A binder for this site on CyaY, an iron-sulfur cluster assembly protein from Albidiferax ferrireducens, faces a surface of mixed chemistry. The site is built mostly from beta strands, where aromatic and aliphatic side chains lie among amides, lysines and backbone polar groups. Covering greasy surface is generally favorable, but covering a polar group costs it its water, so a binder has to balance the two.

Target sequence: MNDLEFMDRAENLLKAVETSCDRINDQTLADIDSQRVGSMVTLVFSNKSQIVINLQKPLHEIWLAAKSGGYHYKFDNKQWLDTKGQGEFFANLSRCASEQAGCPLVLNS

Starting binder, an 86-residue miniprotein: SDEAEFARRLKKAVAEALASGKKQVFTFRAKDAKEPSTITVTPLKDELLVTVRDAKGREFTSSAPKEVDLDDLPAMMWAGYLNLQQ

Folding the sequences together gives this model.
Amino acid sequence: MNDLEFMDRAENLLKAVETSCDRINDQTLADIDSQRVGSMVTLVFSNKSQIVINLQKPLHEIWLAAKSGGYHYKFDNKQWLDTKGQGEFFANLSRCASEQAGCPLVLNS
Amino acid sequence: SDEAEFARRLKKAVAEALASGKKQVFTFRAKDAKEPSTITVTPLKDELLVTVRDAKGREFTSSAPKEVDLDDLPAMMWAGYLNLQQ
Repeated sequence: MNDLEFMDRAENLLKAVETSCDRINDQTLADIDSQRVGSMVTLVFSNKSQIVINLQKPLHEIWLAAKSGGYHYKFDNKQWLDTKGQGEFFANLSRCASEQAGCPLVLNS
Repeated sequence: SDEAEFARRLKKAVAEALASGKKQVFTFRAKDAKEPSTITVTPLKDELLVTVRDAKGREFTSSAPKEVDLDDLPAMMWAGYLNLQQ
């Protein structure tokens, strides 16, 4: 994967996160504040905890910092997979967001 | 700002850990925090391990490879620091 393909796919991921938060806010009481600065999206939950999602262009990775820890993802031709084998990005993001919101949430592509 | 000072301290510690090959440690306290936190940068074989530990012993840890520009590492560790304050 070259840099242009990485940036395109990573941008689609960030937009999907933002769109998922808008849907969640329309459909639930979770009230997630999504903030975008360049290649970084920050989610702020009502309890003031955060999830930060950022790009690492030299590595072609997506980095996720949640209350549970820091995670790194690479694209495998279909989806973003954890570099240590811990699953798919949106499944893990949904788990972290659900924990920090205190209710079941789904974020998806 | 507290975030900018945290980033400055962390970048310095990362540079020193890479240059020396030795663990670097500093304390940091945001203006509204009651107690300082301890930040540790540990150079390992292929990566840097960065840990924030609060006064209650709770930790946030992430790693970064040594060979890339780590401009985003401070933002990630700052999010970890803030999450420990909750």

All structures and effects on binding described here come from computation rather than experiment.

At the start, the binder's fourth strand places Phe60 against target Gly69, and Ala64 and Pro65 against target Trp63. In the following loop, binder Val68 meets target Pro58 and Leu59. The binder's second helix adds contacts through Asp72, Met76, Ala79 and Asn83. Each step edits the best design so far, and only improvements are carried forward.

## Step 1: T61Y and S63L

With T61Y and S63L, the design is predicted to bind far more weakly. Both positions lie in the binder's fourth strand, where Thr61 only grazes target Gly70, and Ser63 target Trp63 and His72. The edited binder cannot be placed reliably. The larger side chains may crowd the strand, but their effects cannot be separated.

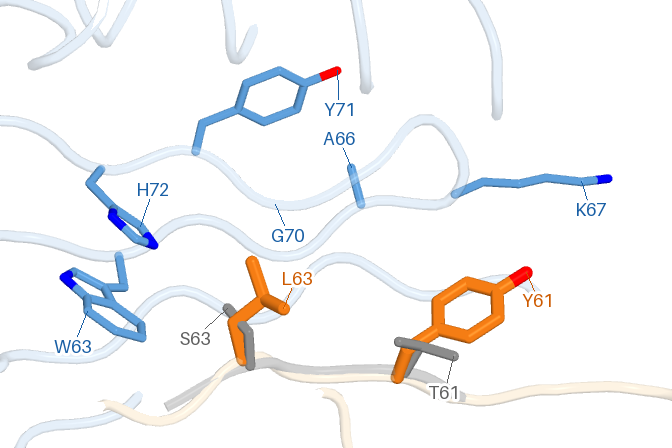
T61Y and S63L near target Trp63, Gly70 and His72, with the old binder overlaid on the new pose, old side chains in gray, new ones in orange and target residues in blue. These views use one predicted model apiece and draw its polar contacts as dashes; the text counts only contacts that most of the models share.

## Step 2: S63K

S63K leaves predicted binding about the same. The long lysine rests against target His72, which the serine only brushes, while binder Asn83 loses contact with target Ser49. An added contact need not be a net gain, and the binder keeps Ser63.

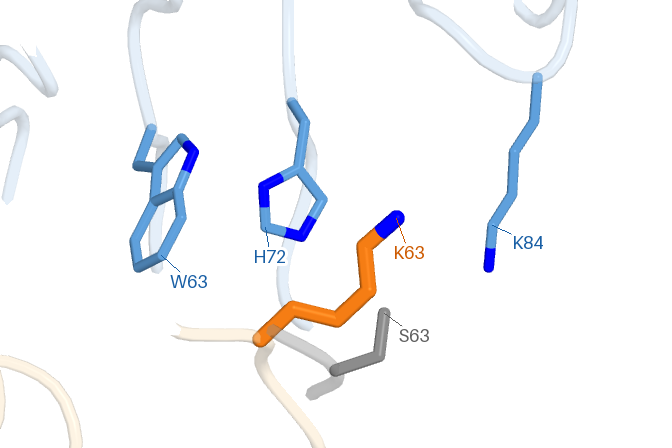
S63K beside target Trp63, His72 and Lys84.

## Step 3: T61S and N83W

T61S and N83W together are predicted to diminish binding sharply. Binder Asn83, in the second helix, lies against target Ser49, Gln50 and Lys67 and hydrogen bonds to the Gln50 backbone. A bulky indole is probably a poor substitute for that amide, but no trustworthy pose emerges, and the strand edit may contribute.

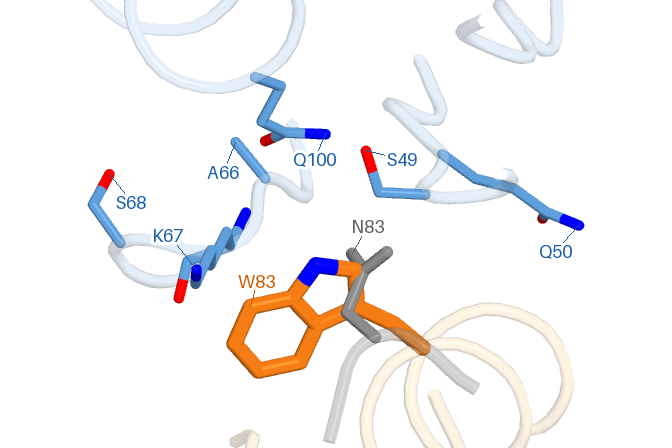
N83W with target Ser49, Gln50 and Lys67.

## Step 4: R53S and S63F

The design carrying R53S and S63F is predicted to bind much more weakly. Arg53, in the binder's third strand, has no lasting contact with the target, and binder Ser63 is marginal. With no dependable model of the new complex, the contacts do not explain the loss.

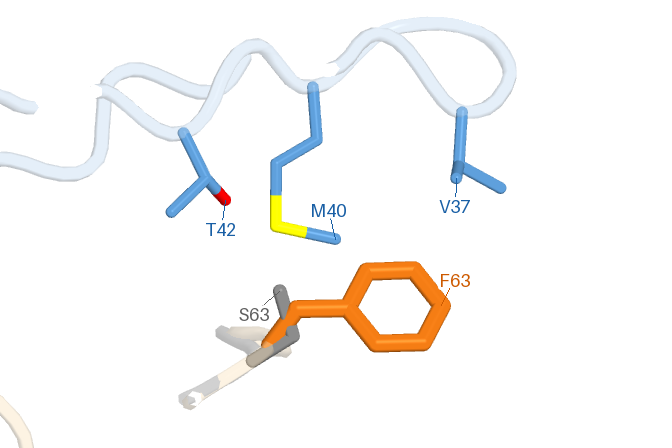
S63F near target Val37, Met40 and Thr42, with the old binder overlaid on the new pose.

## Step 5: S62N and M76Q

S62N and M76Q are predicted to boost binding greatly. On the binder's strand, Asn62 forms a hydrogen bond to target His72, which the shorter serine hardly reaches. On its helix, Gln76 preserves methionine's packing against target Trp63 and Ala65, and adds hydrogen bonds to target Asn54 and the backbone of Val52 and Ala65.

Amides can both donate and accept hydrogen bonds, which plausibly suits these polar partners. Neither edit can claim the gain alone, and both are carried forward.

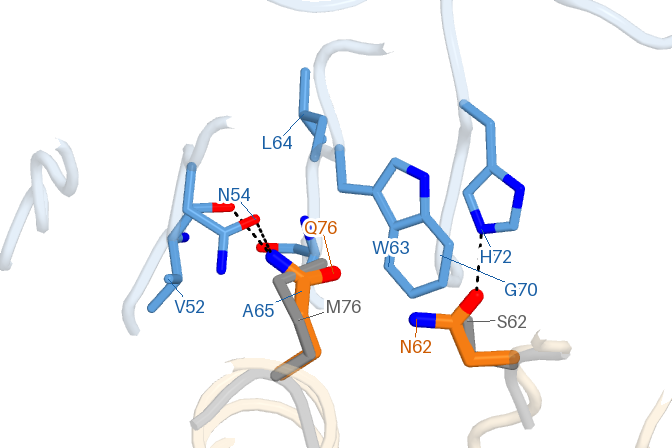
S62N and M76Q among target Val52, Asn54, Trp63, Ala65 and His72.

## Step 6: Q76V and Q86N

After Q76V and Q86N, the binder is predicted to bind far more weakly than the best design so far. Valine cannot make the side-chain hydrogen bonds of binder Gln76, and asparagine shortens the terminal Gln86, which rests on target Lys48 and Ser49. Either could matter, and the new pose is too uncertain to interpret.

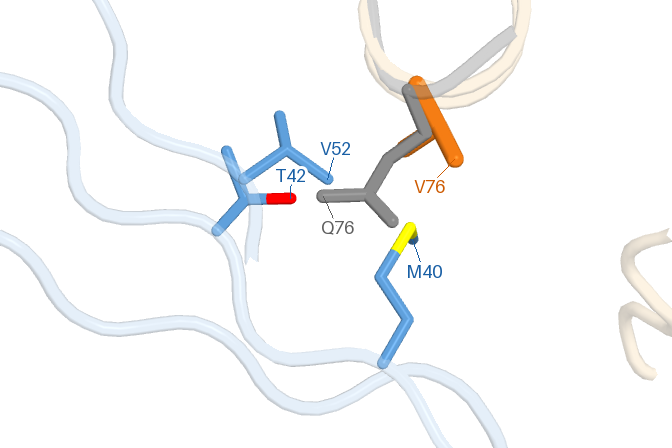
Q76V near target Met40, Thr42 and Val52, with the old binder overlaid on the new pose.

## Step 7: F60T and N83A

Pairing F60T with N83A is predicted to diminish binding greatly. The edits remove the binder's ring over target Ala65, Gly69 and Gly70, along with the amide at the target's Gln50 backbone. No reliable complex results, perhaps because strand and helix lose support together.

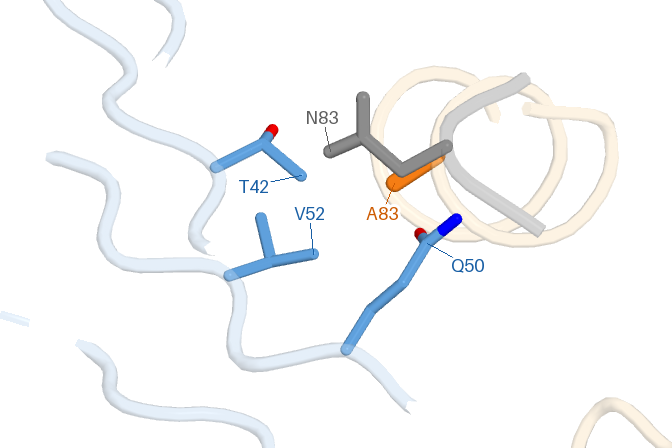
N83A near target Thr42, Gln50 and Val52, with the old binder overlaid on the new pose.

## Step 8: N62V and Q76F

With N62V and Q76F, the design is predicted to bind much more weakly. Binder Val62 touches target Trp63, and binder Phe76 covers target Trp63, Leu64, Ala65 and Gly70. However, the hydrogen bonds of both amides disappear, as does a backbone bond between binder Thr61 and target Gly70. The new packing apparently fails to compensate, though this pair cannot show which edit is costly.

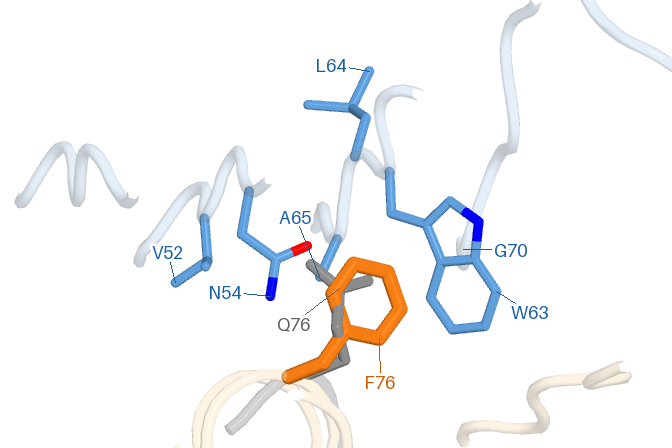
Q76F against target Trp63, Leu64, Ala65 and Gly70.

## Step 9: N62Y and S63R

N62Y and S63R are predicted to diminish binding by a wide margin. Binder Tyr62 trades the hydrogen bond to target His72 for packing on target Trp63 and Gly70. Binder Arg63 bonds to that histidine through its backbone, but brings a positive charge close to target Lys84. Binder Phe60 and Thr61 also lose their hold on target Gly70. Repulsion and a disturbed strand are both plausible causes.

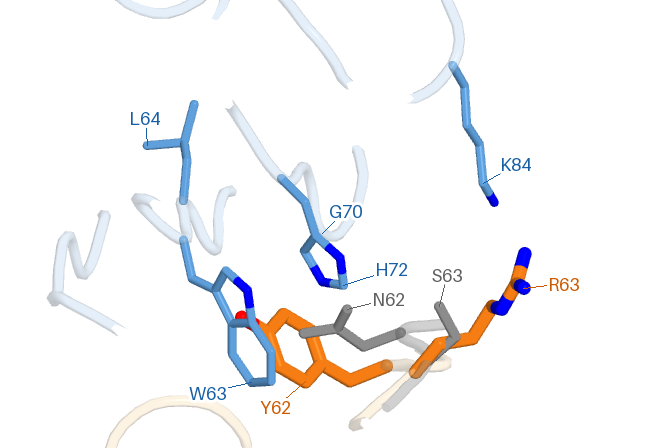
N62Y and S63R with target Trp63, Gly70, His72 and Lys84.

## Step 10: N62V and M77F

The N62V and M77F variant is predicted to bind far more weakly. Valine removes the amide that bonds to target His72, while Met77, in the binder's second helix, has no consistent target contact to lose. The complex cannot be modelled with confidence. Suspicion falls on N62V again, but a ring at position 77 could also upset the binder's own packing.

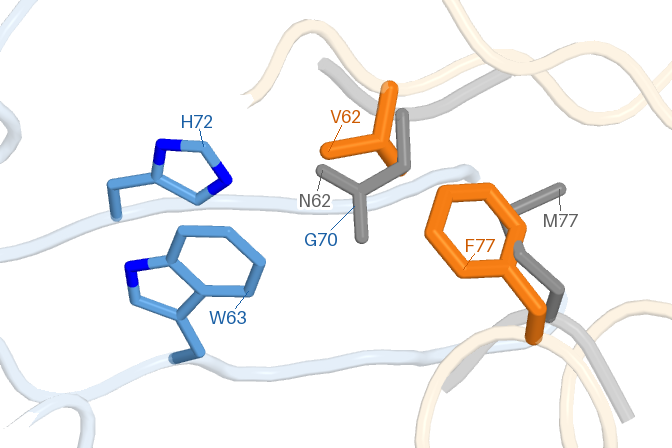
N62V and M77F with target Trp63, Gly70 and His72.

## Step 11: L73A

L73A makes little difference to predicted binding. In the binder's second helix, leucine only skims target Trp63, and alanine only skims target Gln56. Elsewhere, target Lys84 gains a salt bridge with binder Glu47 and a hydrogen bond with binder Ser63, while binder Phe60 and Gln76 lose some packing. These shifts may cancel, and the edit is not kept.

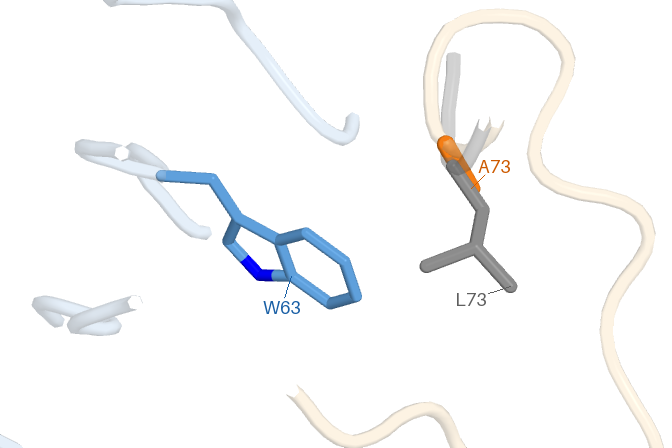
L73A beside target Trp63.

## Step 12: Q76V

On its own, Q76V is predicted to diminish binding steeply. The short, branched valine scarcely reaches target Val52, Asn54 and Ala65, all hydrogen-bond partners of the glutamine. The binder's strand also loses contacts at target Gly69 and Gly70. This isolates an edit from step 6 and suggests that binder position 76 needs reach, hydrogen bonding or both.

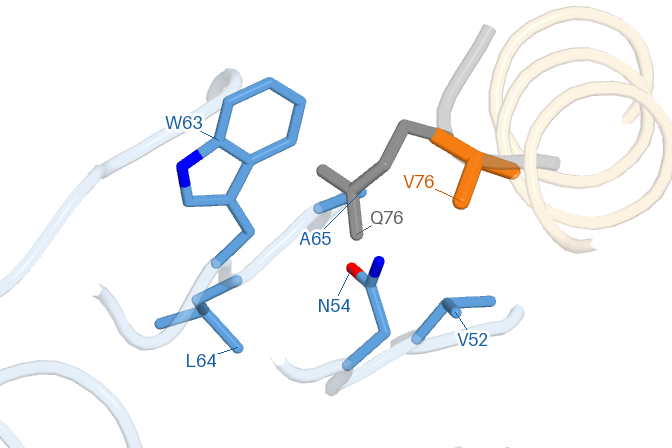
Q76V facing target Val52, Asn54, Trp63 and Ala65.

## Step 13: V68I

With V68I, the design is predicted to bind about as tightly as before. Isoleucine in the binder's loop sits against target Pro58 and Leu59, just as valine does. The extra carbon seems to offer little, so the valine stays.

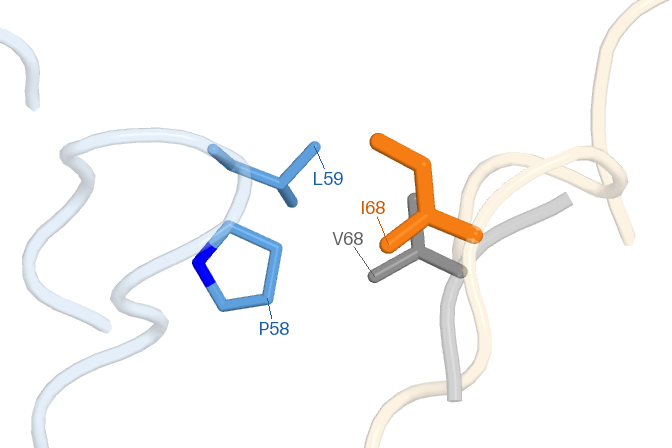
V68I next to target Pro58 and Leu59.

## Step 14: F60L and N62L

F60L and N62L yield a design predicted to bind much more weakly. Binder Leu60 only brushes target Ala66 and Lys67, giving up the ring's packing, and binder Leu62 cannot hydrogen bond to target His72. Binder Gln76 also loses its bond to the target's Val52 backbone. A flat ring may fit over the target's glycines better than a branched chain, although that edit is not isolated.

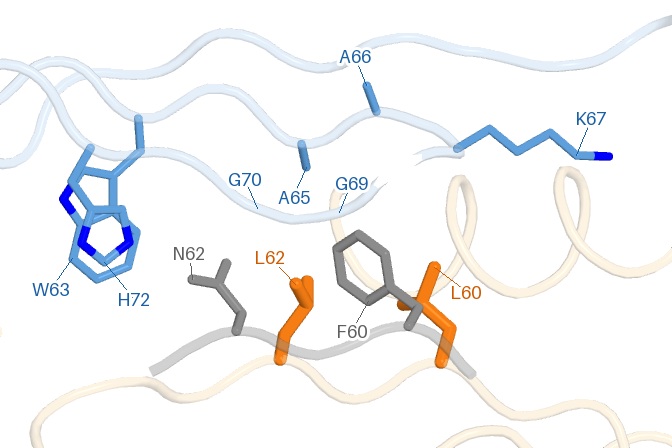
F60L and N62L with target Ala65, Lys67, Gly69, Gly70 and His72.

## Step 15: T61F

T61F is predicted to diminish binding severely. Binder Thr61 makes a backbone-to-backbone hydrogen bond with target Gly70, which phenylalanine could in principle keep, yet no credible pose is found. Together with the tyrosine in step 1, this suggests that a large ring fits poorly at this strand position.

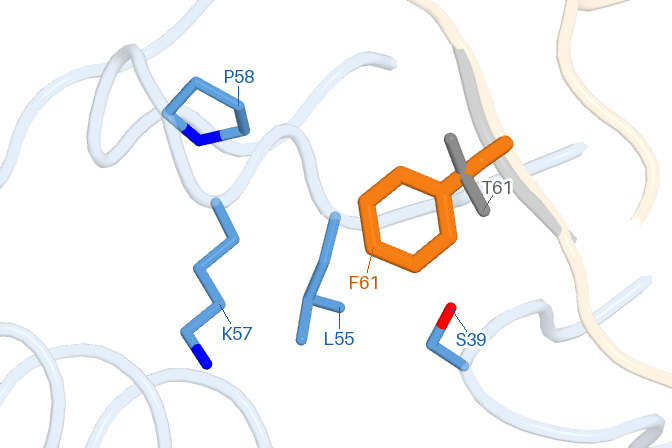
T61F near target Ser39, Leu55, Lys57 and Pro58, with the old binder overlaid on the new pose.

## Step 16: A55K and V68A

With A55K and V68A, both in binder loops, the design is predicted to bind more tightly. Position 55 makes no stable target contact before or after. Binder Ala68 lies against target Trp63 instead of Pro58 and Leu59, while binder Asp69 now touches target Pro58 and bonds through its backbone to target Gln56. Binder Ala75 also meets target Met40.

The smaller side chain may let the loop settle differently, offsetting the loss of binder Thr61's backbone bond, but the lysine could contribute too. Both edits are carried forward.

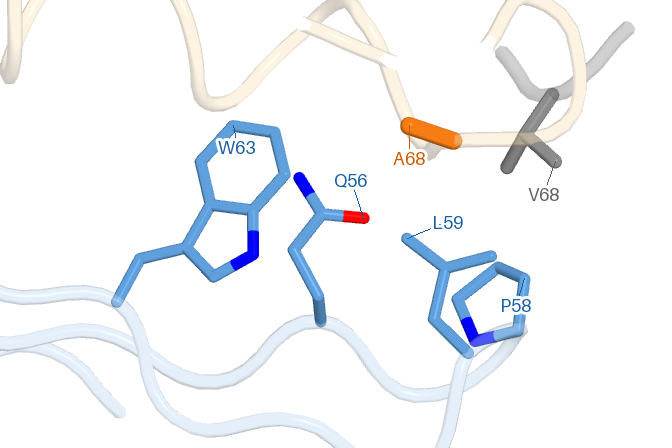
V68A among target Gln56, Pro58, Leu59 and Trp63.

## Step 17: Q76W

Q76W is predicted to boost binding. The binder gives up glutamine's hydrogen bonds to target Val52 and Asn54, and instead spreads an indole across target Trp63, Leu64, Ala65 and Gly70. Binder Asn62 gains packing on target Trp63, and binder Asn83 a backbone bond to target Lys67, though binder Asp72 loses its bond to target Asn54.

Broad packing can apparently replace polar contacts here, and the edit is kept. Phenylalanine touches the same residues in step 8, so that loss may reflect the accompanying N62V, the smaller ring or the earlier loop sequence.

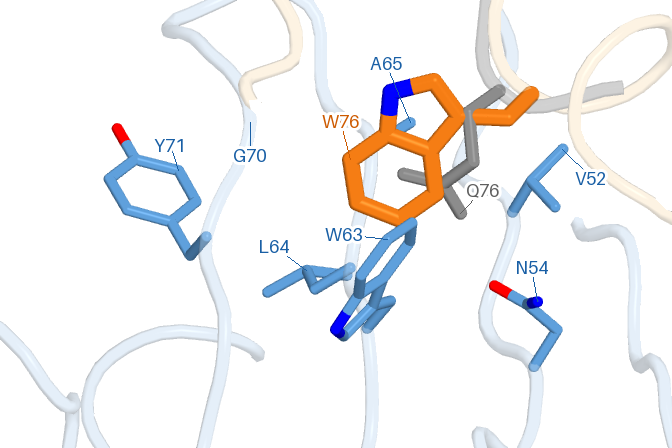
Q76W against target Trp63, Leu64, Ala65 and Gly70.

## Step 18: D72I and A75G

D72I and A75G give a binder predicted to bind far more weakly. Both original helix residues rest on target Met40, and neither replacement does. Binder Ile72 contacts target Asn54, Gln56 and Trp63, while binder Gly75 only grazes target Val52. Binder Phe60 loses packing as well. Uncovering the methionine may be costly, as may glycine's tendency to destabilize helices.

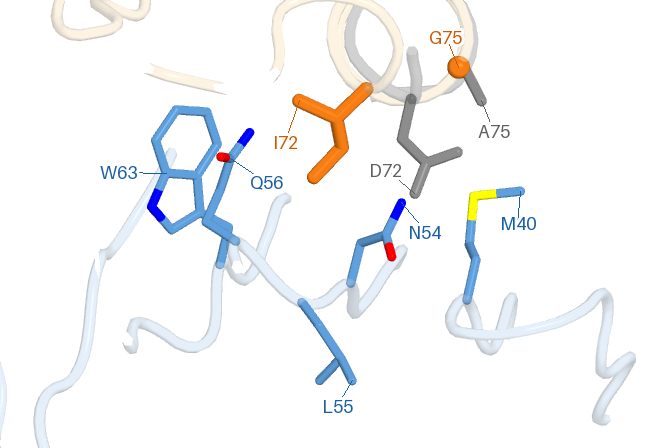
D72I and A75G with target Met40, Asn54, Gln56 and Trp63.

## Step 19: N83S and Q86Y

N83S with Q86Y is predicted to diminish binding greatly. Binder Asn83 hydrogen bonds to target Gln50 and Lys67, and binder Gln86 leans on target Ser49. Serine may be too short to stand in for the amide, but without a reliable pose the tyrosine cannot be cleared of blame.

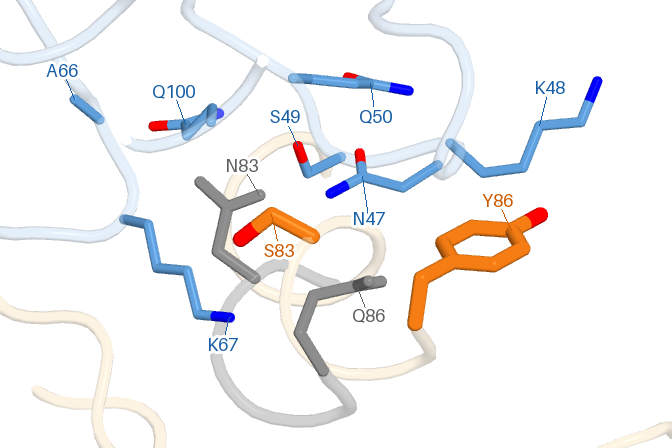
N83S and Q86Y near target Lys48, Ser49, Gln50 and Lys67.

## The resulting design and its lessons

The best design overall comes from step 17 and differs from the start by A55K, S62N, V68A and M76W. It is predicted to bind far more tightly than the starting binder, and its interface is modelled with confidence.

Final sequence: SDEAEFARRLKKAVAEALASGKKQVFTFRAKDAKEPSTITVTPLKDELLVTVRDKKGREFTNSAPKEADLDDLPAWMWAGYLNLQQ

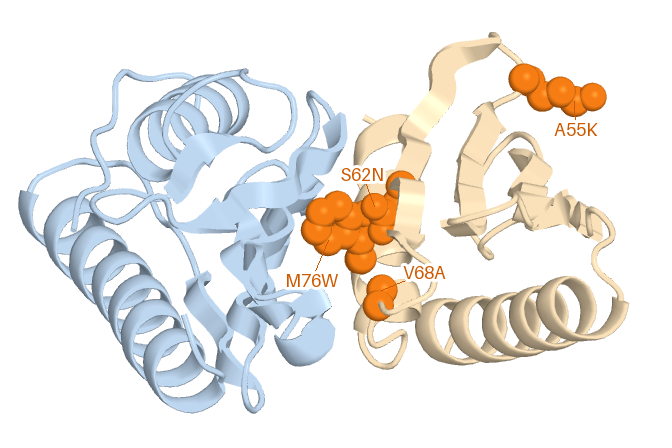
The whole final complex, with the target in pale blue, the binder in pale orange and side chains that differ from the start as orange spheres.

The predictions favor a binder that surrounds target Trp63 with a strand, a loop and a helix. On the helix, binder position 76 does best with a long side chain: glutamine supplies hydrogen bonds, tryptophan does better still with broad packing, and valine falls short. On the strand, the favored arrangement has binder Asn62 bonding to target His72, binder Phe60 covering target Ala65, Gly69 and Gly70, and binder Ala64 and Pro65 against the target's tryptophan, joined by a small Ala68 from the loop.

Around this center, the models favor keeping binder Asp72 and Ala75 on target Met40, and the amide of binder Asn83 at the target's Gln50 backbone. These preferences, like those for Phe60, Asn62 and Ala68 in the binder, rest on paired edits and are less certain.

The clearest things to avoid in the binder are valine at 76 and a large ring at 61. Paired edits also argue against hydrophobic or aromatic replacements at 62 and 63, glycine at 75, and loss of the ring at 60 or the amide at 83. Overall, the predictions favor broad packing around target Trp63 and Ala65, with hydrogen bonds preserved on either side.